# Mutating an antibody Fv against long neurotoxin 3

Target, long neurotoxin 3 from Ophiophagus hannah: TKCYVTPDVKSETCPAGQDLCYTETWCVAWCTVRGKRVSLTCAAICPIVPPKVSIKCCSTDACGPFPTWPNVR

Starting Fv, numbered sequentially along each chain: VH: QVQLQQSGPRLVRPSQTLSLTCAISGDSINSVDHDWSWIRQSPSRGLEWLGRTEFNFRWTNYYAVSVKSRITVNPDTSRNQFTLQLNSVTPEDTALYYCARESVDEYLGNLFDYWGQGTLVTVSS VL: QSALTQPASVSGSPGQSITISCTGTSSDIGFGDSVSWYQQHPDKAPKVLLYDVSNRPSGVSSRFSGSKSGNTASLTISGLQAEDQADYHCSSLSENGEWVFGGGTKLTVL

A model of the two together, with the target as the first chain:
């Protein structure tokens, strides 16, 4: 599987056993003050995370959300 | 291991621009988990946060209200460093200047975990 | 002067516990829980002891603990040792997105 990976957001072939594209989104302290951060990586499984962290997983090449994220501050 | 190495002139005349550089090793300046700040220290005001630069898809800068009209923080990804420019300095800008890395990791909270060695800048005629 | 108020100095004997307070406005320190504490020895850069009120980074002794109630945060050092003699600074992320600092506390170990 090929996934976009931060910080450069280039499509990369995932390591063996990591067949999911995984997106994490979180607030730095408070979203209204510091905004959101987004991390993209390859993953083997879709983890369960604390409620304040938002995740999405998908399994097709370059399937992660890409175009309009940058300004949720 | 992460290190922040500062450089720049130590004496600046009033009305001129103070310029300092912070070179980073052991980390990338464009990491989404870390922001890069300048903080100064003086006997009369203690520690004082001046501003930061941060990267998530694009560079964004934030500055303390007290210096916002005079300050610029510039990242340089090709040299893995960031700079401070403080315009129109007065003797009240005399201080020990630090650069610092701020952790903004999703699982770790917010802290300044690595600091430069400090540069004492004197503003005097 | 400083946005956060700390005592100028505190002293204690080896083995004792001491507490350093850090007080500000609702906007500067009461709003959230991004309070950190830094230890600074002479001629050295500050070193983080605590973040998010009470969390210790790896390598920081459990003798250092923190709490916050309303607009006042506290650093407690238990089992005082000679090397604890240093300046201690509190910091908070203010509602406006700036980091604000206390004026610092000089701890003397007698």
């Amino acid at each position: 599987t090929k996934c976009y990976v931060t910080p450069d957001v280039k499509s990369e072939t995932c390591p063996a056993g990591q067949d999911l594209c995984y997106t994490e989104t979180w607030c730095v302290a408070w979203c209204t003050v510091r905004g959101k951060r987004v991390s993209l990586t390859c993953a083997a499984i879709c983890p369960i995370v604390p409620p304040k962290v938002s995740i999405k997983c998908c399994s097709t090449d370059a399937c992660g959300p890409f175009p309009t994220w940058p300004n949720v501050r | 291991q992460v290190q922040l190495q500062q450089s720049g002139p130590r004496l600046v005349r009033p009305s001129q621009t103070l310029s300092l550089t912070c070179a980073i090793s052991g980390d990338s300046i464009n990491s989404v988990d870390h922001d890069w700040s300048w903080i100064r220290q003086s006997p009369s005001r203690g520690l004082e946060w001046l501003g930061r630069t941060e990267f998530n898809f694009r560079w964004t800068n934030y500055y303390a209200v007290s210096v916002k009209s005079r300050i610029t923080v510039n990242p340089d990804t090709s040299r893995n460093q960031f700079t401070l420019q403080l315009n129109s300095v007065t003797p009240e800008d005399t201080a020990l200047y630090y650069c610092a890395r701020e952790s903004v990791d999703e699982y770790l909270g917010n802290l300044f975990d690595y600091w430069g060695q400090g540069t004492l800048v004197t503003v005097s005629s | 002067q400083s946005a956060l108020t700390q005592p100028a100095s505190v002293s204690g004997s080896p083995g004792q516990s001491i507490t350093i307070s850090c007080t500000g406005t609702s906007s500067d320190i009461g709003f959230g829980d991004s309070v950190s504490w830094y230890q600074q020895h002479p001629d050295k850069a500050p070193k983080v002891l605590l973040y998010d009120v009470s969390n210790r980074p790896s390598g920081v002794s459990s003798r250092f603990s923190g709490s916050k109630s309303g607009n006042t945060a506290s650093l407690t050092i238990s089992g005082l040792q000679a090397e604890d003699q240093a300046d201690y600074h509190c910091s908070s992320l203010s509602e406006n997105g700036e980091w604000v600092f206390g004026g610092g506390t000089k701890l003397t170990v007698l």

All structures and binding effects here were computed, not measured, and may be mistaken.

## Step 1: heavy F57Y + E102Q, light S34Y

Heavy F57Y + E102Q with light S34Y came out far behind the starting design in the prediction. Heavy F57 (CDR-H2) had rested against target V9, V38, W69 and P70, and heavy E102 (CDR-H3) had formed a salt bridge with target R34. Light S34 (CDR-L1) had only grazed the target. The mutant could not be placed reliably, so the cause stayed unclear. The starting design remained the template, the base for further mutations.

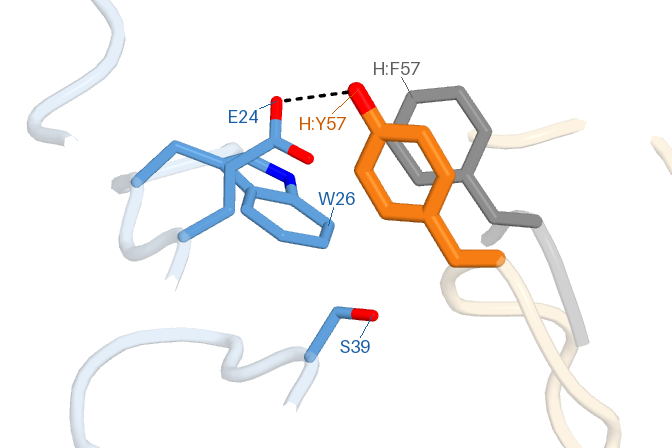
Heavy F57Y, with the old binder overlaid on the new pose, showing the old side chain in gray, the new in orange and target E24, W26 and S39 in blue. Throughout, dashed lines are the polar contacts of just the one model drawn; the text counts only contacts that most of the models share.

## Step 2: heavy N30K, light F31L

The modelled interaction got slightly stronger with heavy N30K and light F31L. In CDR-H1, the lysine kept the contact with target P7 and added a salt bridge to D8. In CDR-L1, the smaller leucine retained target W30 but lost V33. The new charge pair plausibly helped, though neither mutation was isolated. Both entered the template.

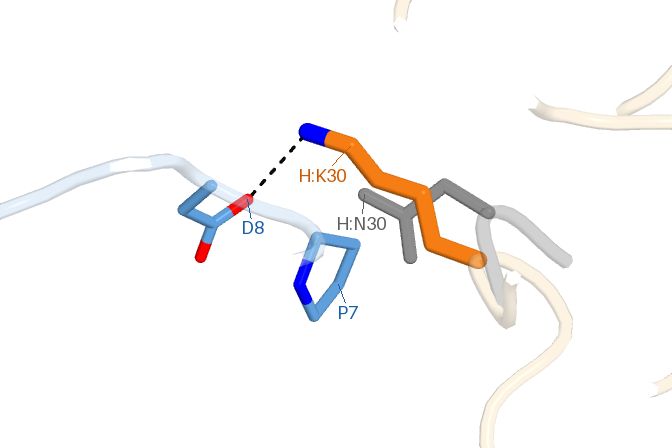
Heavy N30K beside target P7 and D8.

## Step 3: heavy V32N, light S94M

Heavy V32N with light S94M was predicted to be neutral. The CDR-H1 asparagine kept the backbone hydrogen bond to target R37 and added bonds to T6 and the V38 backbone. In CDR-L3, light M94 lost serine's backbone bond to target W30, and neighbouring light L93 lost its packing against target W30 and R34. Gains and losses may have cancelled, and the template was unchanged.

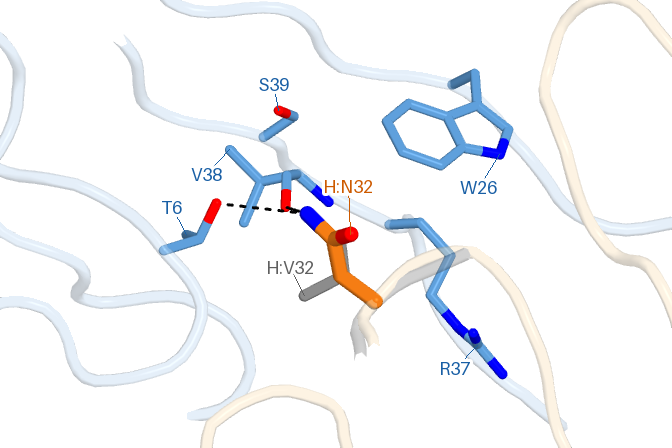
Heavy V32N among target T6, W26, R37, V38 and S39.

## Step 4: heavy V104Y, light E95M

Heavy V104Y with light E95M was far inferior by the score and was dropped. Heavy V104 (CDR-H3) had lain against target V28 and made a backbone hydrogen bond to W26, while light E95 (CDR-L3) had touched target W30. Tyrosine may have been too bulky for the valine's site, but no dependable pose emerged to show this.

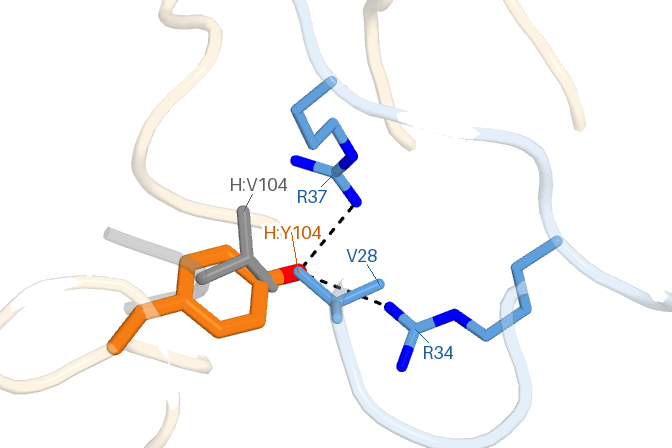
Heavy V104Y near target V28, R34 and R37.

## Step 5: heavy Y107I, light G32S

Heavy Y107I with light G32S finished about level in silico, leaving the template as it was. The CDR-H3 isoleucine lost tyrosine's hydrogen bond to target E24 and only brushed P50. Light position 32 (CDR-L1) stayed at the fringe of target W30. A new contact between heavy R58 and target W69 might have offset the loss.

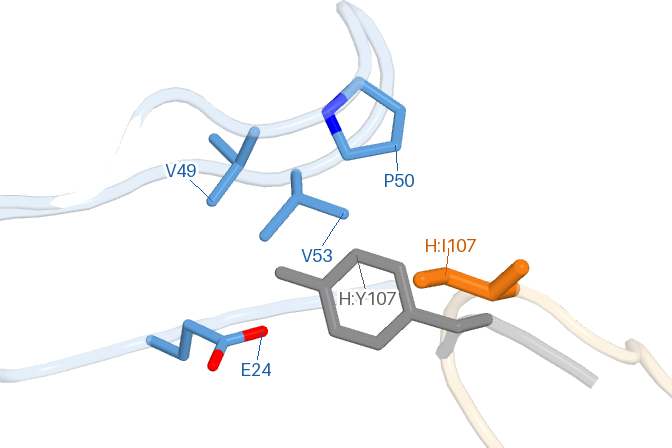
Heavy Y107I with target E24, V49, P50 and V53.

## Step 6: heavy E106R, light S34A

Heavy E106R with light S34A outperformed the template in silico. Heavy E106 (CDR-H3) had held a negative charge next to target E24. Arginine turned that mismatch into a salt bridge, preserving the packing against target E24, W26 and V53 and the backbone hydrogen bond to K52. Light position 34 skimmed target A29 before and after, so the charge reversal was the likelier cause. Both mutations were carried forward.

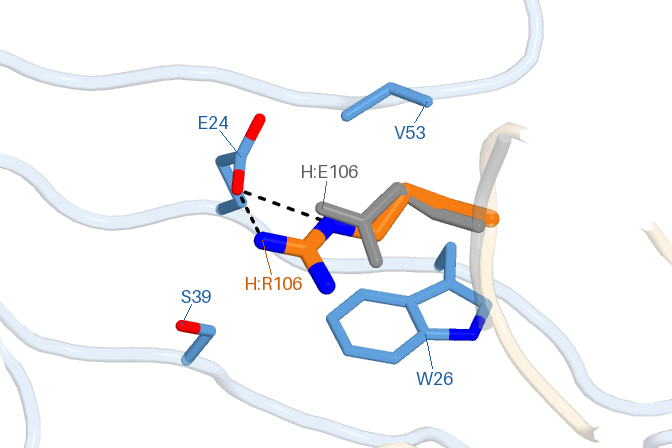
Heavy E106R beside target E24, W26, S39 and V53.

## Step 7: heavy V32Q + F55M + V104T

Heavy V32Q + F55M + V104T was predicted to be deleterious and was not kept. Glutamine added hydrogen bonds to target T6 and the V38 backbone, and threonine added one to R37. The CDR-H2 methionine, however, lost most of phenylalanine's contact with target P7. Polar groups must shed water to enter an interface, so the new bonds may have returned too little.

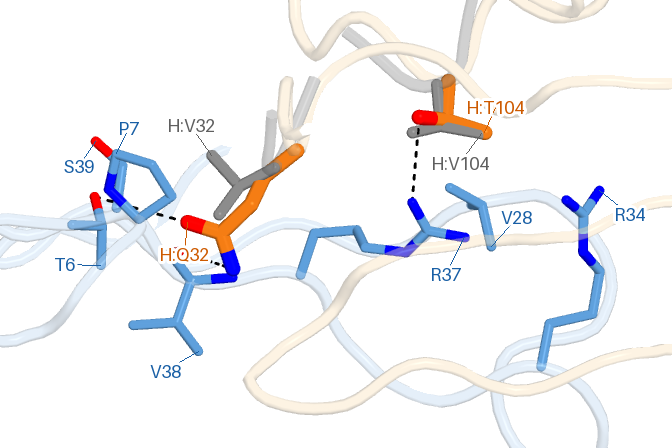
Heavy V32Q + V104T with target T6, P7, V28, R37 and V38.

## Step 8: heavy D35Q, light E95L

With heavy D35Q and light E95L, the modelled interaction got weaker. Heavy D35 (CDR-H1) had formed salt bridges with target R34 and R37, whereas neutral glutamine offered only a hydrogen bond to R34. Light L95 still met target W30, which pointed to the missing heavy-chain charge as the probable cost. The template stood.

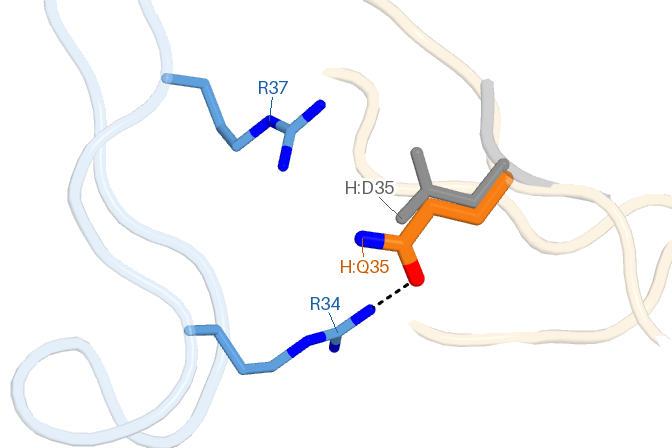
Heavy D35Q with target R34 and R37.

## Step 9: light L31G + G32S + L93F

Light L31G + G32S + L93F came out slightly ahead in the prediction and became the template. Light position 31 remained marginal, while the new serine settled against target W30. The CDR-L3 phenylalanine kept leucine's contacts with target A29, W30 and R34, including the backbone hydrogen bond to W30. Together the mutations may have fitted more closely around the tryptophan.

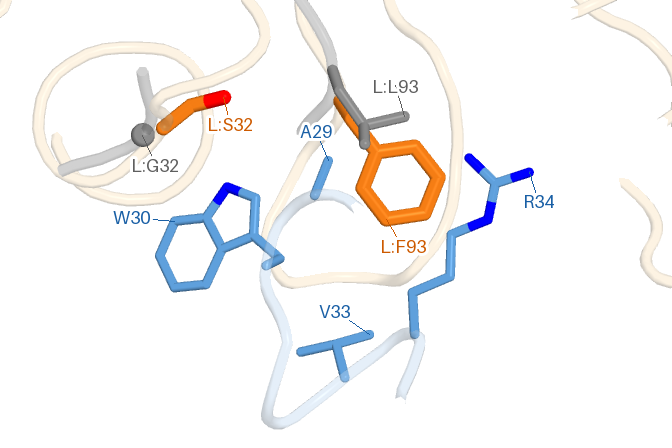
Light L93F + G32S near target A29, W30, V33 and R34.

## Step 10: heavy K30N + R58I

Heavy K30N + R58I underperformed in silico and was discarded. Returning to asparagine reduced the salt bridge with target D8 to a hydrogen bond. The CDR-H2 isoleucine reached target W69, P70 and V72, where arginine had scarcely met P70. The result was consistent with a useful charge pair at heavy position 30, although removing the arginine could also have mattered.

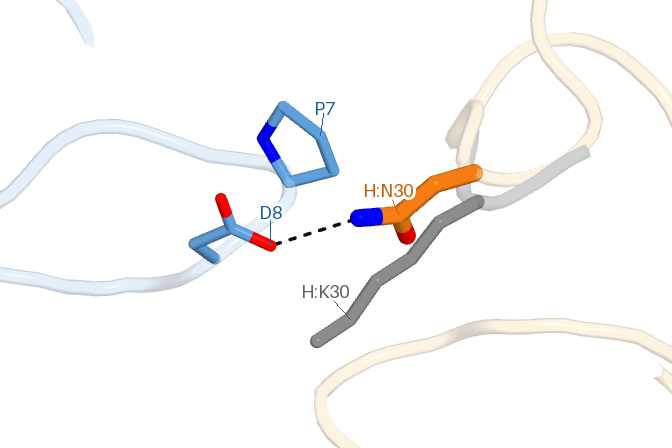
Heavy K30N next to target P7 and D8.

## Step 11: heavy S31T + Y107L, light G31K

By the score, heavy S31T + Y107L with light G31K was inferior. Leucine lost the hydrogen bond to target E24 and most of the contact with P50, a plausible source of the decline. Light K31 gained packing against target W30, while heavy position 31 (CDR-H1) had no stable partner in either form. None was adopted.

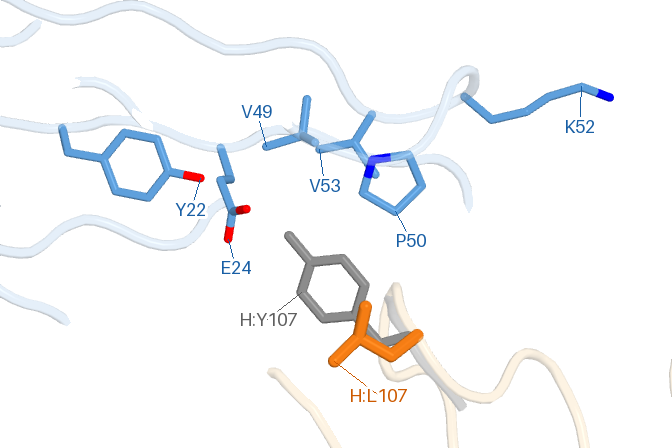
Heavy Y107L among target Y22, E24, P50 and V53.

## Step 12: heavy Y107L + L111P, light E95D

Heavy Y107L + L111P with light E95D fell behind in the prediction and was set aside. Heavy L107 held neither target E24 nor P50, while light D95 preserved the contact with target W30. Heavy position 111 had no lasting target contact before or after, but proline could have altered the shape of CDR-H3.

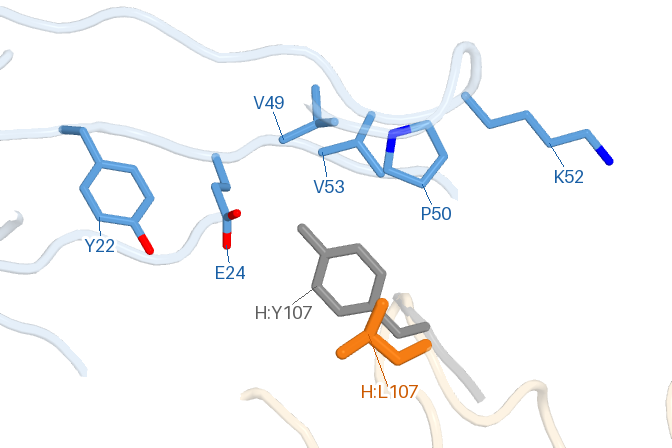
Heavy Y107L near target E24, V49, P50 and K52.

## Step 13: heavy F55Y + R106Y + Y107L

The modelled interaction weakened with heavy F55Y + R106Y + Y107L, so the template was retained. Heavy Y55 added a hydrogen bond to the target P7 backbone. Heavy Y106 reached target P50 but replaced the salt bridge to E24 with a hydrogen bond, and heavy L107 disengaged. Poorer pairing with target E24 probably outweighed the additions.

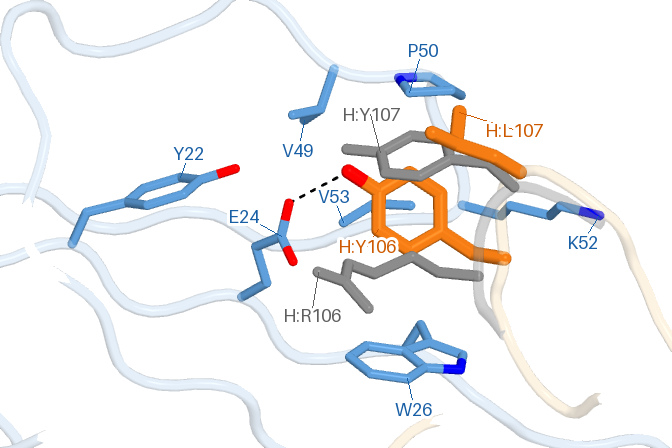
Heavy R106Y + Y107L with target E24, W26, P50 and V53.

## Step 14: heavy D35L, light S94Y

Heavy D35L with light S94Y was predicted to be deleterious. Leucine gave up the salt bridges to target R34 and R37 and hardly reached either residue. Light position 94 stayed peripheral to target W30. As in step 8, the arginines appeared to favor an acidic partner at heavy position 35. Neither mutation was kept.

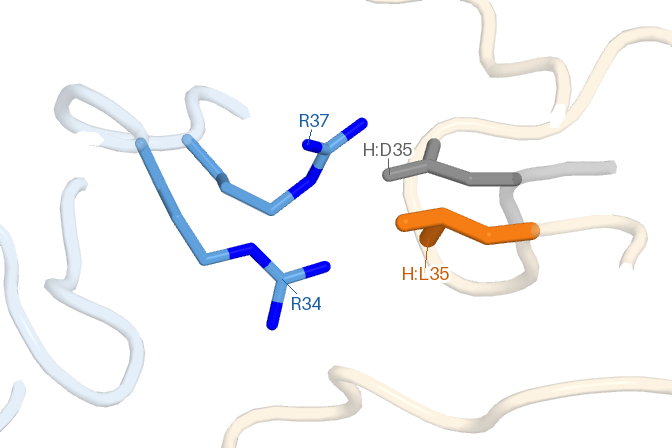
Heavy D35L beside target R34 and R37.

## Step 15: heavy V32F + F57I + Y107V

In silico, heavy V32F + F57I + Y107V underperformed and was rejected. Heavy F32 gained target W26 and S39 but lost P7. Heavy I57 kept target V38 and traded V9 for P67, T68 and P70, while heavy V107 lost target E24 and P50. With so much rearranged, no single cause stood out.

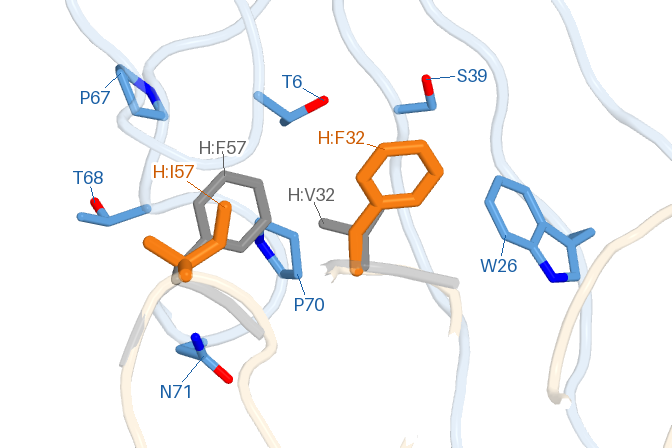
Heavy V32F + F57I with target T6, W26, S39, P67, T68 and P70.

## Step 16: light S32I + E95Y

Light S32I + E95Y was comparable by the score and did not replace the template. Both side chains stayed on target W30. Isoleucine added target A29, and tyrosine added V33 and a hydrogen bond to T32. Elsewhere, heavy E54 lost its salt bridge to target R34 and heavy R52 came near the like-charged target R73, possibly offsetting the wider contact.

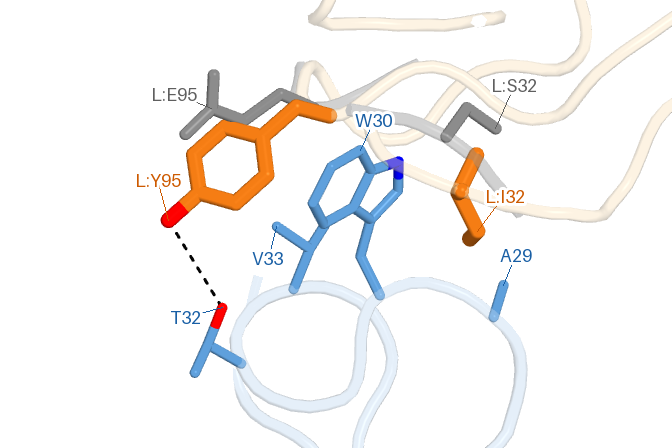
Light E95Y + S32I near target A29, W30, T32 and V33.

## Step 17: heavy V104E, light F93M + E95V

The prediction put heavy V104E with light F93M + E95V behind the template, which stayed. Heavy E104 gained a salt bridge to target R34 but left V28, and heavy E102 lost its own bridge to that arginine. The extra acid may simply have displaced an existing partner. Light M93 also lost target A29, while light V95 kept target W30.

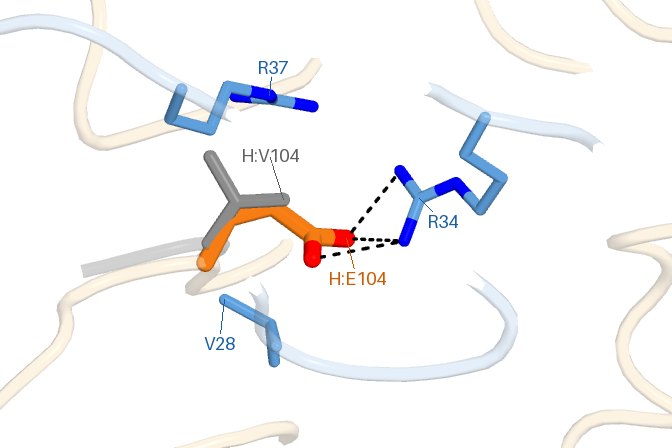
Heavy V104E among target V28, R34 and R37.

## Step 18: heavy R106K, light F93Y

Heavy R106K with light F93Y proved inferior by the score and was dropped. Lysine kept the packing and the salt bridge to target E24 but lost the backbone hydrogen bond to K52. Light Y93 reproduced phenylalanine's contacts, and heavy E54 lost its bridge to target R34. Charge alone may not have sufficed at heavy position 106, though a cost from tyrosine's hydroxyl could not be excluded.

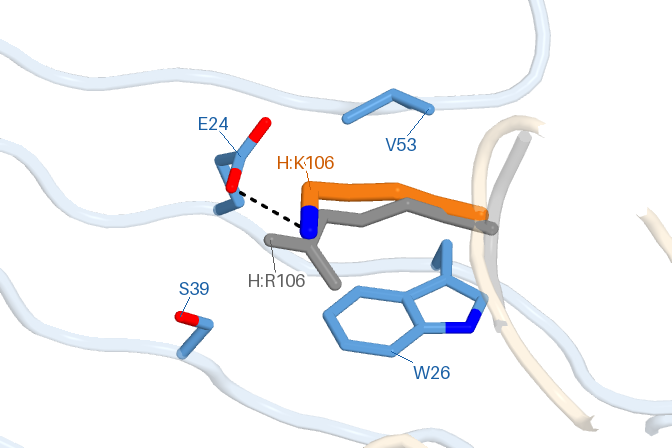
Heavy R106K with target E24, W26, S39 and V53.

## Step 19: heavy Y107R, light G31L + E95V

Heavy Y107R with light G31L + E95V made the modelled interaction weaker and was not adopted. Arginine formed a salt bridge with target E24 but left P50. Both light-chain replacements touched target W30, yet light S32 lost that contact and light F93 lost target A29. Another charge pair apparently could not make up for the lost packing.

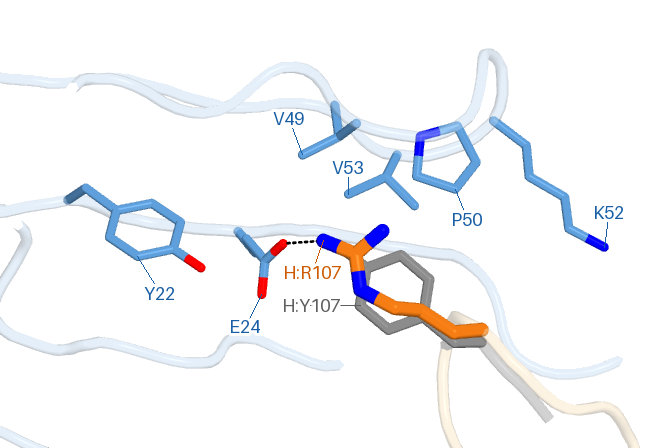
Heavy Y107R near target Y22, E24, P50 and V53.

## The final design

The best design was the template from step 9, carrying heavy N30K + E106R and light F31G + G32S + S34A + L93F. It came out far ahead of the starting design in the prediction, with moderate confidence in the modelled interface.

Final sequence: VH: QVQLQQSGPRLVRPSQTLSLTCAISGDSIKSVDHDWSWIRQSPSRGLEWLGRTEFNFRWTNYYAVSVKSRITVNPDTSRNQFTLQLNSVTPEDTALYYCARESVDRYLGNLFDYWGQGTLVTVSS VL: QSALTQPASVSGSPGQSITISCTGTSSDIGGSDAVSWYQQHPDKAPKVLLYDVSNRPSGVSSRFSGSKSGNTASLTISGLQAEDQADYHCSSFSENGEWVFGGGTKLTVL

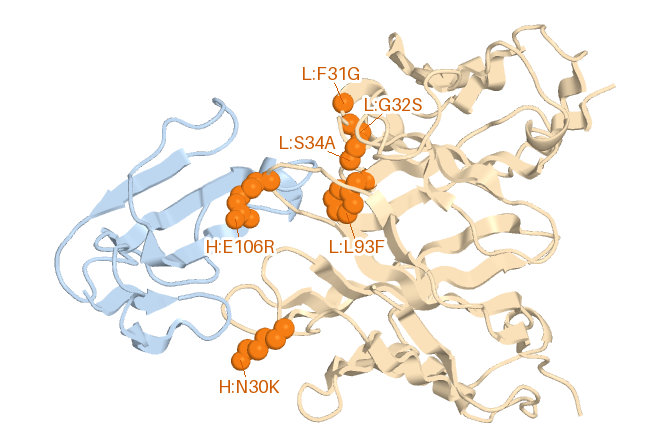
The whole final complex, with the target pale blue, the binder pale orange and side chains that differ from the start as orange spheres.

## What this target wants from a binder

The predictions favored matching the target's charges. Target R34 and R37 paired with acidic heavy D35 and E54, and R34 also with heavy E102. Target D8 paired with lysine at heavy position 30, and target E24 with arginine at heavy position 106. Because mutations always came in groups, each positional preference was an inference.

Around these pairs, the favored design placed aromatic rings on nonpolar surfaces: heavy F55 on target P7, heavy F57 on target V9 and V38, and light F93 on target A29 and W30. Light S32 also flanked that tryptophan. Heavy Y107 both covered target P50 and bonded to E24. Compact valines at heavy positions 32 and 104 combined packing with backbone hydrogen bonds to target R37 and W26, respectively.

The predictions argued against removing the acid at heavy position 35, putting an acid beside target E24, or placing bulky or polar residues at heavy position 104. Designs replacing heavy Y107 fell behind, except for the neutral one with isoleucine. Extra hydrogen bonds or wider packing generally brought no predicted gain when established contacts were lost in exchange.